# Varying a nanobody against a glutaredoxin domain

The nanobody covers a patch of loops and neighbouring helices on a glutaredoxin domain-containing protein from Xanthomonadales. This surface offers aromatic rings, acidic side chains and exposed backbone.

Target sequence: MTGIVLLAALVWNAKREIDRADPRRQTGDSGIVMLGASWCGYCKRLKAALEQARVPYTELDVEDGGAGHDAFVALGGRGVPVTVIGQDVVYGYNTTRLGQLLAERGHAVQLQ

Starting binder: EVQLLESGGGEVQPGGSLRLSCAASGFTVSDHPMSWYRQAPGKQREWVSTISSDGNPNYAESVKGRFTISRDNAKNTLYLQMSSLRAEDTAVYYCARYKDVVRGDIIIYIPDVWGQGTLVTVKP

Computed backbone of the complex, before any changes:
């Protein structure tokens, strides 16, 4: 039984620990998760834009002691908002990158 | 010039209470979201509670019902009232200020000022 099998098992376990909280386990190619906070004005702006365009998404609060916080840490977040679109992660309210990724998935969202 | 100074830490029995203070200088506490974090030995810093600039509190699940965040705007001071303390609450407690950072069309809210911390020890 070789060191390759043991190394693969160790890498697998480390990835499982990291991946458990990562929202990309659940988003597939097109799912959307927004990590934000109740006091974050640009998080509210992004949320309103997604809702106006009828884009389905999941909101998680990074200051909630559960899934939102764990996802934020798993993605290496330093501040809010953080938006997962499919397998892509957008840090901050970046209207150019958000608009591009949303459009690639058929969503015409007005971001200002 | 912007500073946060925590105080009020100490040793306490399980089930006991403590009140932490965070005196702010160089800014007005009600103009920013303010939060408490904690760091136990060998662990990563963990969010505890935040009070928004509007005065709305939020809590980590592990402290809900036991901890209360508040502020006194006249004294420019943030507080954390801790009760029903447990051994797992043993940590250095830090207060933090959030600020928006704008770079081109990218905006992010991050904690930008931290205090030095105050140690809370809950005896076994």

Every structure and binding outcome here is a computed prediction rather than a measurement. Numbering is sequential along each chain and follows no antibody scheme. All substitutions are made in the best binder so far, called the template.

## Variant 1

Asp105Phe, Ile106Leu, Ile107Leu and Tyr109Trp alter CDR3, the third binding loop. Asp105 hydrogen-bonds to target Thr95 and Thr96, Ile106 touches target Asn94, and Ile107 meets target Tyr42. Tyr109 lies against target Trp39, Cys40 and Tyr42. Adding these substitutions is predicted to weaken binding. No reliable pose emerges, so the new contacts are unknown.

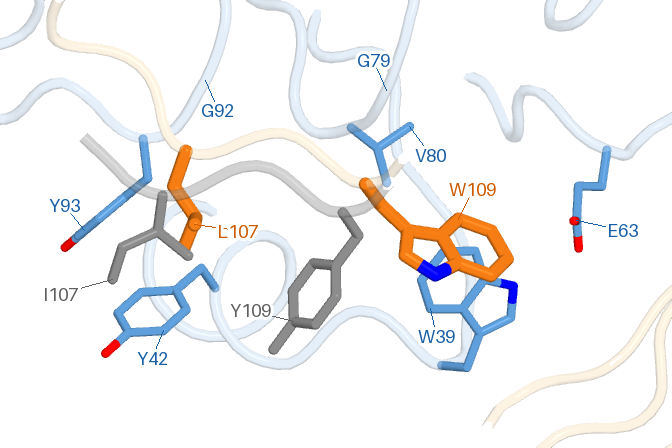
Tyr109Trp and Ile107Leu are overlaid on the template pose, with old side chains gray, new ones orange, and target residues including Trp39 and Tyr42 blue. These views use one predicted model apiece and draw its polar contacts as dashes; only those that persist from model to model count as bonds in the text.

## Variant 2

Tyr98Pro accompanies Ile107Leu and Tyr109Trp. In CDR3, Tyr98 rests on target Trp39 and hydrogen-bonds to target Glu63. The predicted outcome is a loss of affinity. The pose is uncertain, though proline cannot supply tyrosine's aromatic ring or hydroxyl.

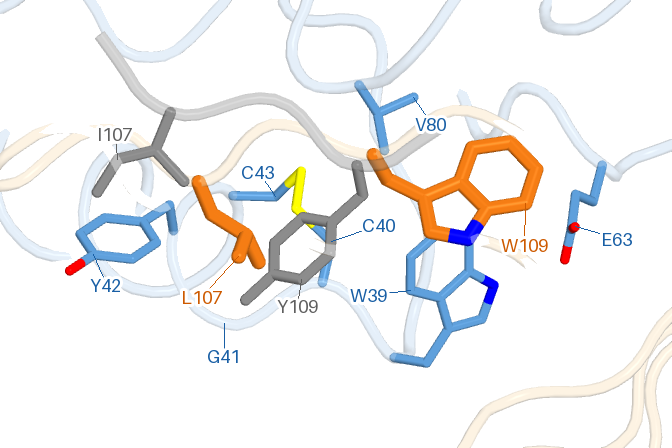
Tyr109Trp and Ile107Leu are overlaid on the template pose with target Trp39, Cys40 and Tyr42.

## Variant 3

Tyr59Asn, Tyr98Ile, Asp105Arg and Ile107Leu change three CDR3 contacts and a CDR2 tyrosine that grazes target Glu63. Against the target, this form is expected to perform worse than the template. Without a dependable pose, the cause stays open.

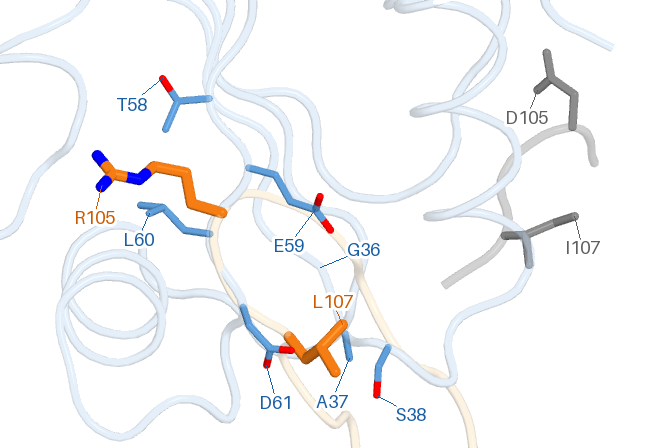
Asp105Arg and Ile107Leu are overlaid on the template pose with target Ser38 and Asp61.

## Variant 4

Tyr98Arg, Ile107Val, Ile108His and Tyr109Ser all fall in CDR3, where Ile108 covers target Gly79, Val80 and Gly92. When they are modeled, the complex is destabilized. Its geometry is unresolved, but lost hydrophobic surface may contribute.

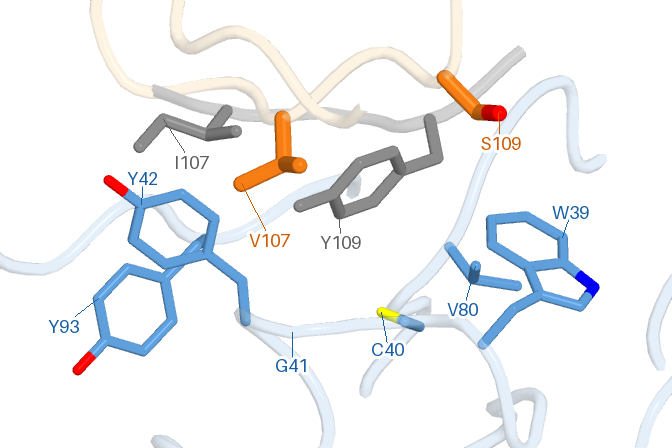
Tyr109Ser and Ile107Val appear with target Trp39, Tyr42 and Tyr93.

## Variant 5

Pro33Asn joins Asp105Pro, Ile108Met and Tyr109Arg. Pro33, in CDR1, shares target Trp39 with binder Tyr109. Compared with the template, the variant is predicted to bind more weakly. No trustworthy pose is available to explain why.

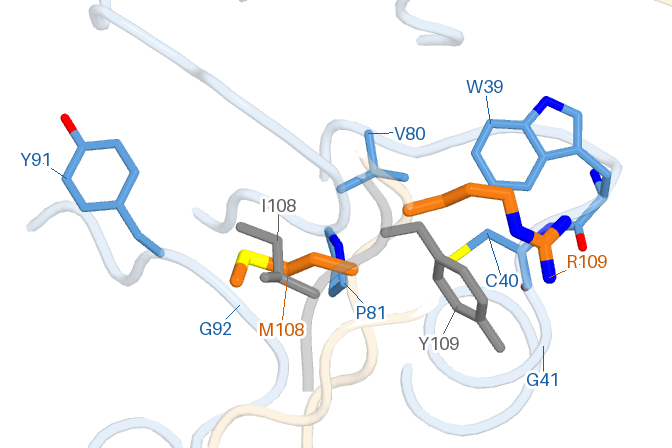
Tyr109Arg and Ile108Met are overlaid on the template pose with target Trp39, Val80 and Gly92.

## Variant 6

Tyr59His, Ile108Phe, Tyr109Ile and Ile110Gln come together. Ile110, in CDR3, only brushes target Arg78 and Gly79. These changes should loosen binding, according to the prediction. The reshaped side chains may fit poorly, although the binder cannot be placed with confidence.

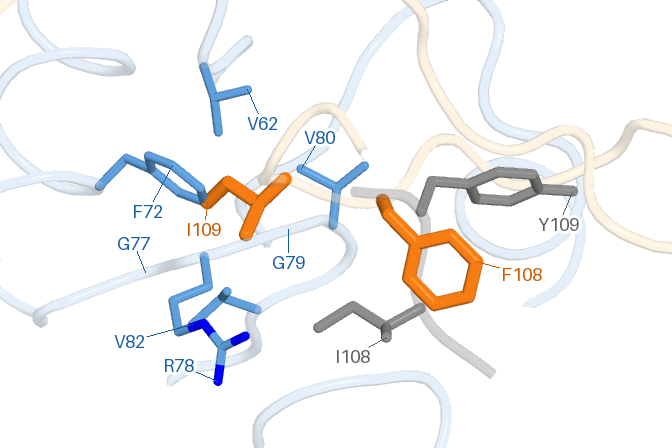
Tyr109Ile and Ile108Phe are overlaid on the template pose with target Phe72, Gly79 and Val80.

## Variant 7

Pro33Asp, Tyr98Trp and Tyr109Phe change three residues touching target Trp39, while Ile108Gly removes the side chain over target Val80. The computed result is lower affinity. With the pose unsettled, no single substitution can be blamed.

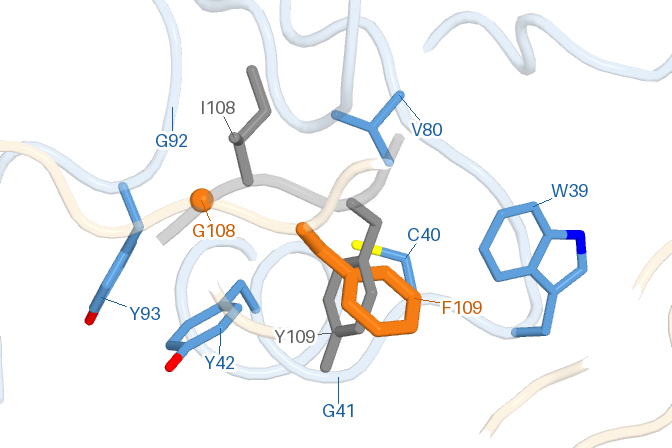
Tyr109Phe and Ile108Gly appear with target Trp39, Tyr42 and Val80.

## Variant 8

Thr50Tyr comes with Tyr59Arg, Ile108Tyr and Ile110Asp. In CDR2, Thr50 sits against target Glu63 and hydrogen-bonds to it. This form fares worse than the template in the model. A bulky tyrosine might crowd that site, but no reliable pose confirms this.

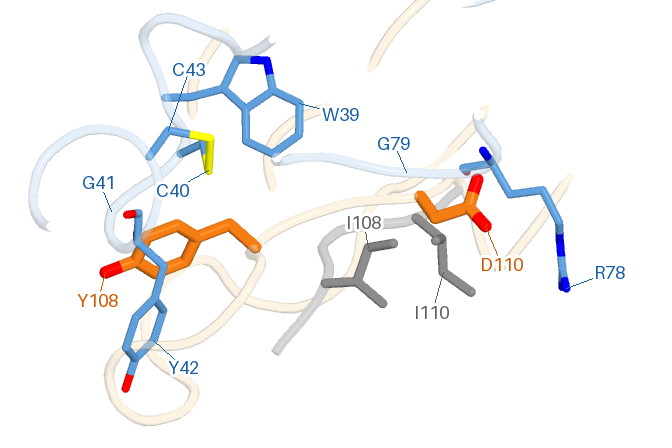
Ile108Tyr and Ile110Asp are overlaid on the template pose with target Trp39, Arg78 and Gly79.

## Variant 9

Pro33Asp, Ile106Pro and Tyr109Phe alter two contacts with target Trp39 and one with target Asn94. Modeling them gives a less stable complex, too uncertain in pose to interpret. The starting binder remains the template.

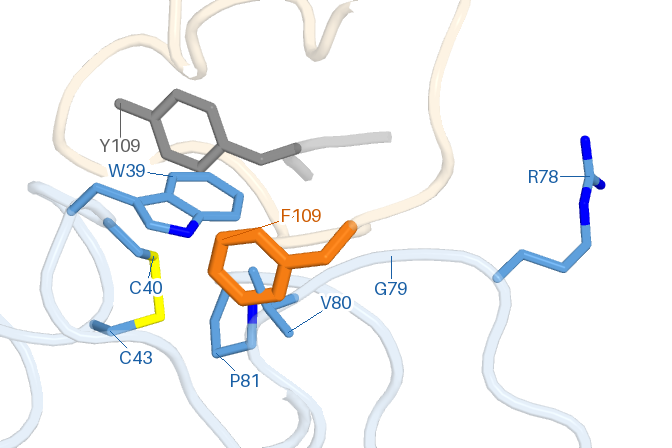
Tyr109Phe is overlaid on the template pose with target Trp39, Cys40 and Val80.

## Variant 10

Tyr98Trp alone replaces the ring that touches target Trp39 and hydrogen-bonds to target Glu63. Set against the template, the variant is predicted to bind far more tightly, and it becomes the new template.

Trp98 still meets target Trp39 but gives up the hydrogen bond, while binder Asn58 gains one to target Glu63. The broader indole ring probably buries more nonpolar surface. Variant 7 carries this same substitution, which shows how a group of changes can hide a useful one.

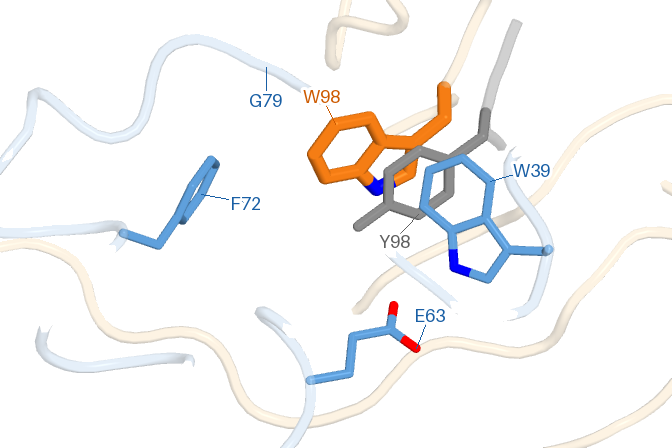
Tyr98Trp appears with target Trp39, Glu63, Phe72 and Gly79.

## Variant 11

Asn58Arg, Ile108Met and Tyr109Ala span CDR2 and CDR3. In this template, Asn58 bonds to target Glu63, Ile108 touches target Gly79, Tyr91 and Gly92, and Tyr109 meets target Trp39 and Cys40. Adding the three is expected to tighten binding, and all are carried forward.

Arg58 forms salt bridges with target Asp61 and Glu63. Met108 loses target Gly79, and Ala109 loses target Cys40 but keeps its backbone hydrogen bond to target Val80. Binder Asp100 now touches target Tyr42. The charge pairing plausibly outweighs the lost packing, though its effect is not isolated.

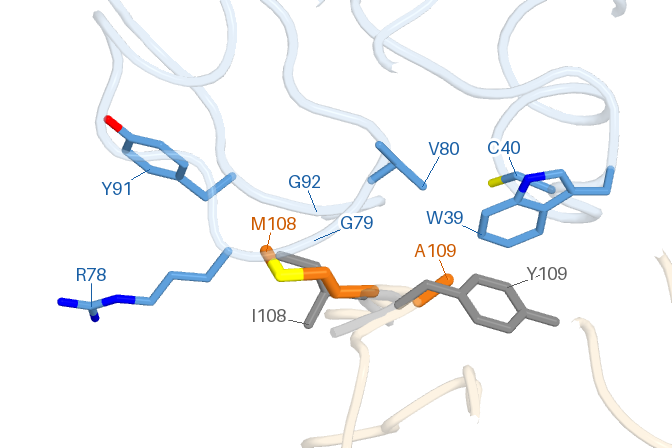
Tyr109Ala and Ile108Met appear with target Trp39, Val80, Tyr91 and Gly92.

## Variant 12

Ile106Pro replaces the CDR3 side chain resting on target Asn94. The predicted outcome is a large loss of affinity, so Ile106 stays.

Pro106 touches target Tyr91 and Gly92 as well as Asn94, so the contacts do not explain the loss. Proline restricts the backbone and may strain the loop where binder Ile107 hydrogen-bonds to target Tyr93.

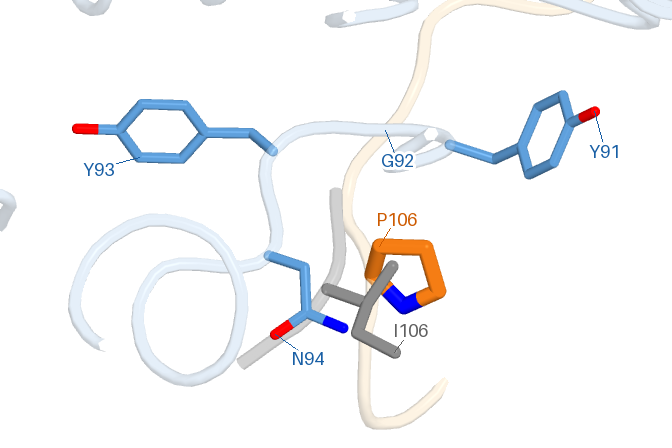
Ile106Pro appears with target Tyr91, Gly92, Tyr93 and Asn94.

## Variant 13

Ile107Tyr, Met108Ile, Ala109Tyr and Pro111Leu rework CDR3. The old side chains touch target Tyr42, Tyr91 with Gly92, Trp39 and, faintly, Arg78, respectively. Against the target, this form is predicted to outperform the template, which it replaces.

Tyr107 lies against target Tyr42 and Tyr93, Ile108 regains target Gly79, and Tyr109 again reaches target Cys40 and Tyr42. Leu111 makes a backbone hydrogen bond with target Arg78, while binder Trp98 adds contacts with target Phe72, Gly79 and Val80. Fuller packing across the loop likely explains the gain.

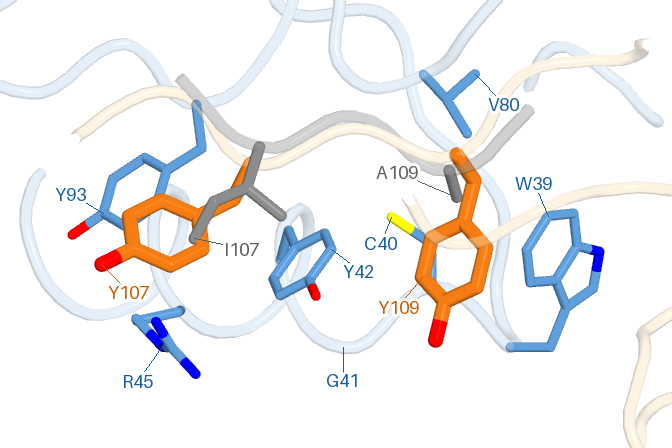
Ala109Tyr and Ile107Tyr appear with target Trp39, Tyr42 and Tyr93.

## Variant 14

Arg58Leu, Asp100Glu and Leu111Ile change the residues bonded to target Asp61 and Glu63, Tyr42, and Arg78, respectively. When they are modeled, the complex is destabilized, and the template is kept.

Glu100 preserves both packing and hydrogen bonding with target Tyr42. Leu58, however, only skims the surface, Ile111 makes no lasting contact, and binder Trp98 loses target Phe72, Gly79 and Val80. The missing salt bridges and looser CDR3 probably both matter.

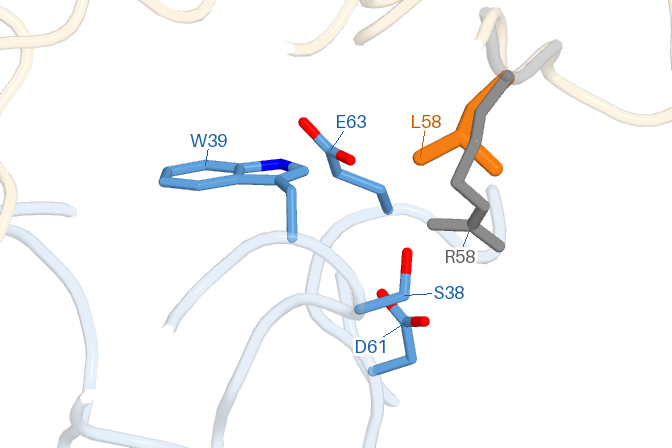
Arg58Leu appears with target Ser38, Trp39, Asp61 and Glu63.

## Variant 15

Trp98Ser, Tyr109Met and Ile110Glu replace two rings touching target Trp39 and a light contact with target Arg78 and Gly79. Relative to the template, the variant is predicted to bind far more weakly, and it is set aside.

Met109 keeps the tyrosine's partners, and Glu110 gains a salt bridge to target Arg78. Ser98 retains only target Trp39, however, and binder Thr50, Ser52 and Asp105 each lose a contact. Removing the indole is the likeliest cause, apparently outweighing the new charge pair.

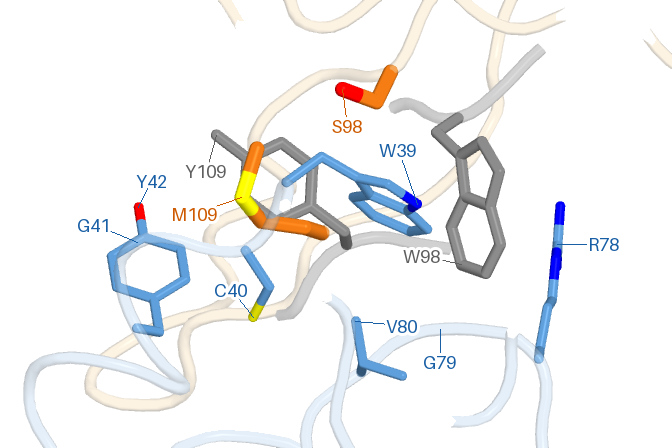
Tyr109Met and Trp98Ser appear with target Trp39, Tyr42, Gly79 and Val80.

## Variant 16

Pro33Met, Ile106Asn, Ile108Leu and Leu111Asp alter contacts with target Trp39, Asn94, Gly79 with Gly92, and Arg78, respectively. Adding them is expected to weaken binding, so none is kept.

Met33 still touches target Trp39, and Asn106 hydrogen-bonds to the backbone of target Tyr91, Tyr93 and Asn94. But Leu108 loses target Gly79, Asp111 lacks the bond to target Arg78, and binder Trp98 loses target Phe72 and Gly79. The new hydrogen bonds, which must compete with water, may not repay these losses.

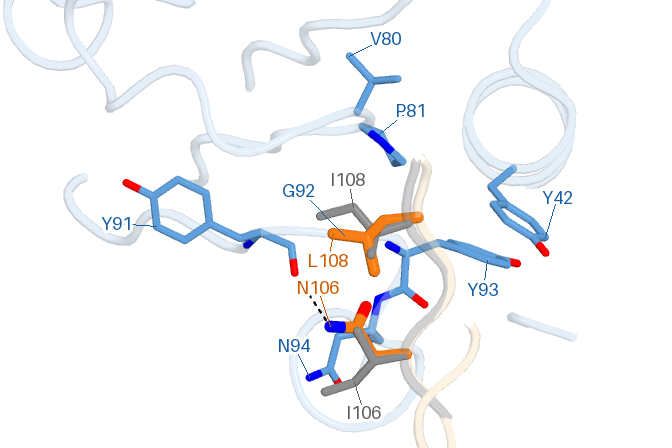
Ile106Asn and Ile108Leu appear with target Tyr91, Gly92, Tyr93 and Asn94.

## What this target wants

Variant 13 is the best design overall, with a confidently modeled interface and far better predicted binding than the start. Its net substitutions are Asn58Arg, Tyr98Trp, Ile107Tyr and Pro111Leu.

Final binder: EVQLLESGGGEVQPGGSLRLSCAASGFTVSDHPMSWYRQAPGKQREWVSTISSDGNPRYAESVKGRFTISRDNAKNTLYLQMSSLRAEDTAVYYCARWKDVVRGDIYIYILDVWGQGTLVTVKP

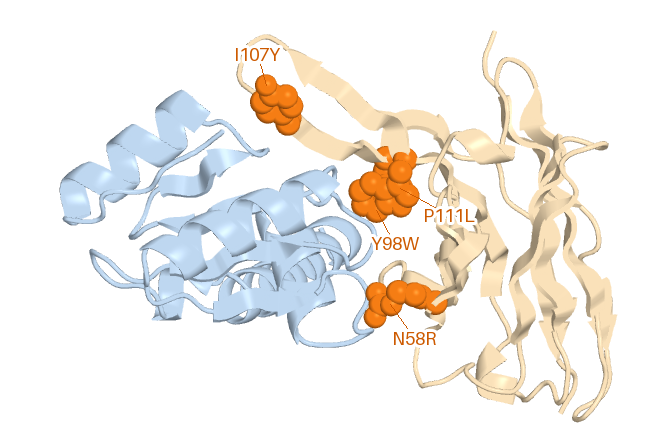
The final complex shows the target in pale blue and the binder in pale orange, with side chains that differ from the start as orange spheres.

The predictions most clearly favor tryptophan at binder position 98, against target Trp39, Phe72, Gly79 and Val80. Evidence from grouped substitutions also favors a positive Arg58 facing target Asp61 and Glu63, an aromatic Tyr107 beside target Tyr42 and Tyr93, and a hydrophobic Ile108 over target Gly79 and Gly92. Binder Tyr109 adds packing around target Trp39, although one improved variant carries alanine there.

The favored CDR3 also pairs backbone with backbone, joining binder positions 105, 107, 109 and 111 to target Thr95, Tyr93, Val80 and Arg78. The predictions argue against putting proline at binder position 106, shrinking Trp98, removing the charge of Arg58, or trading central packing for extra polar contacts.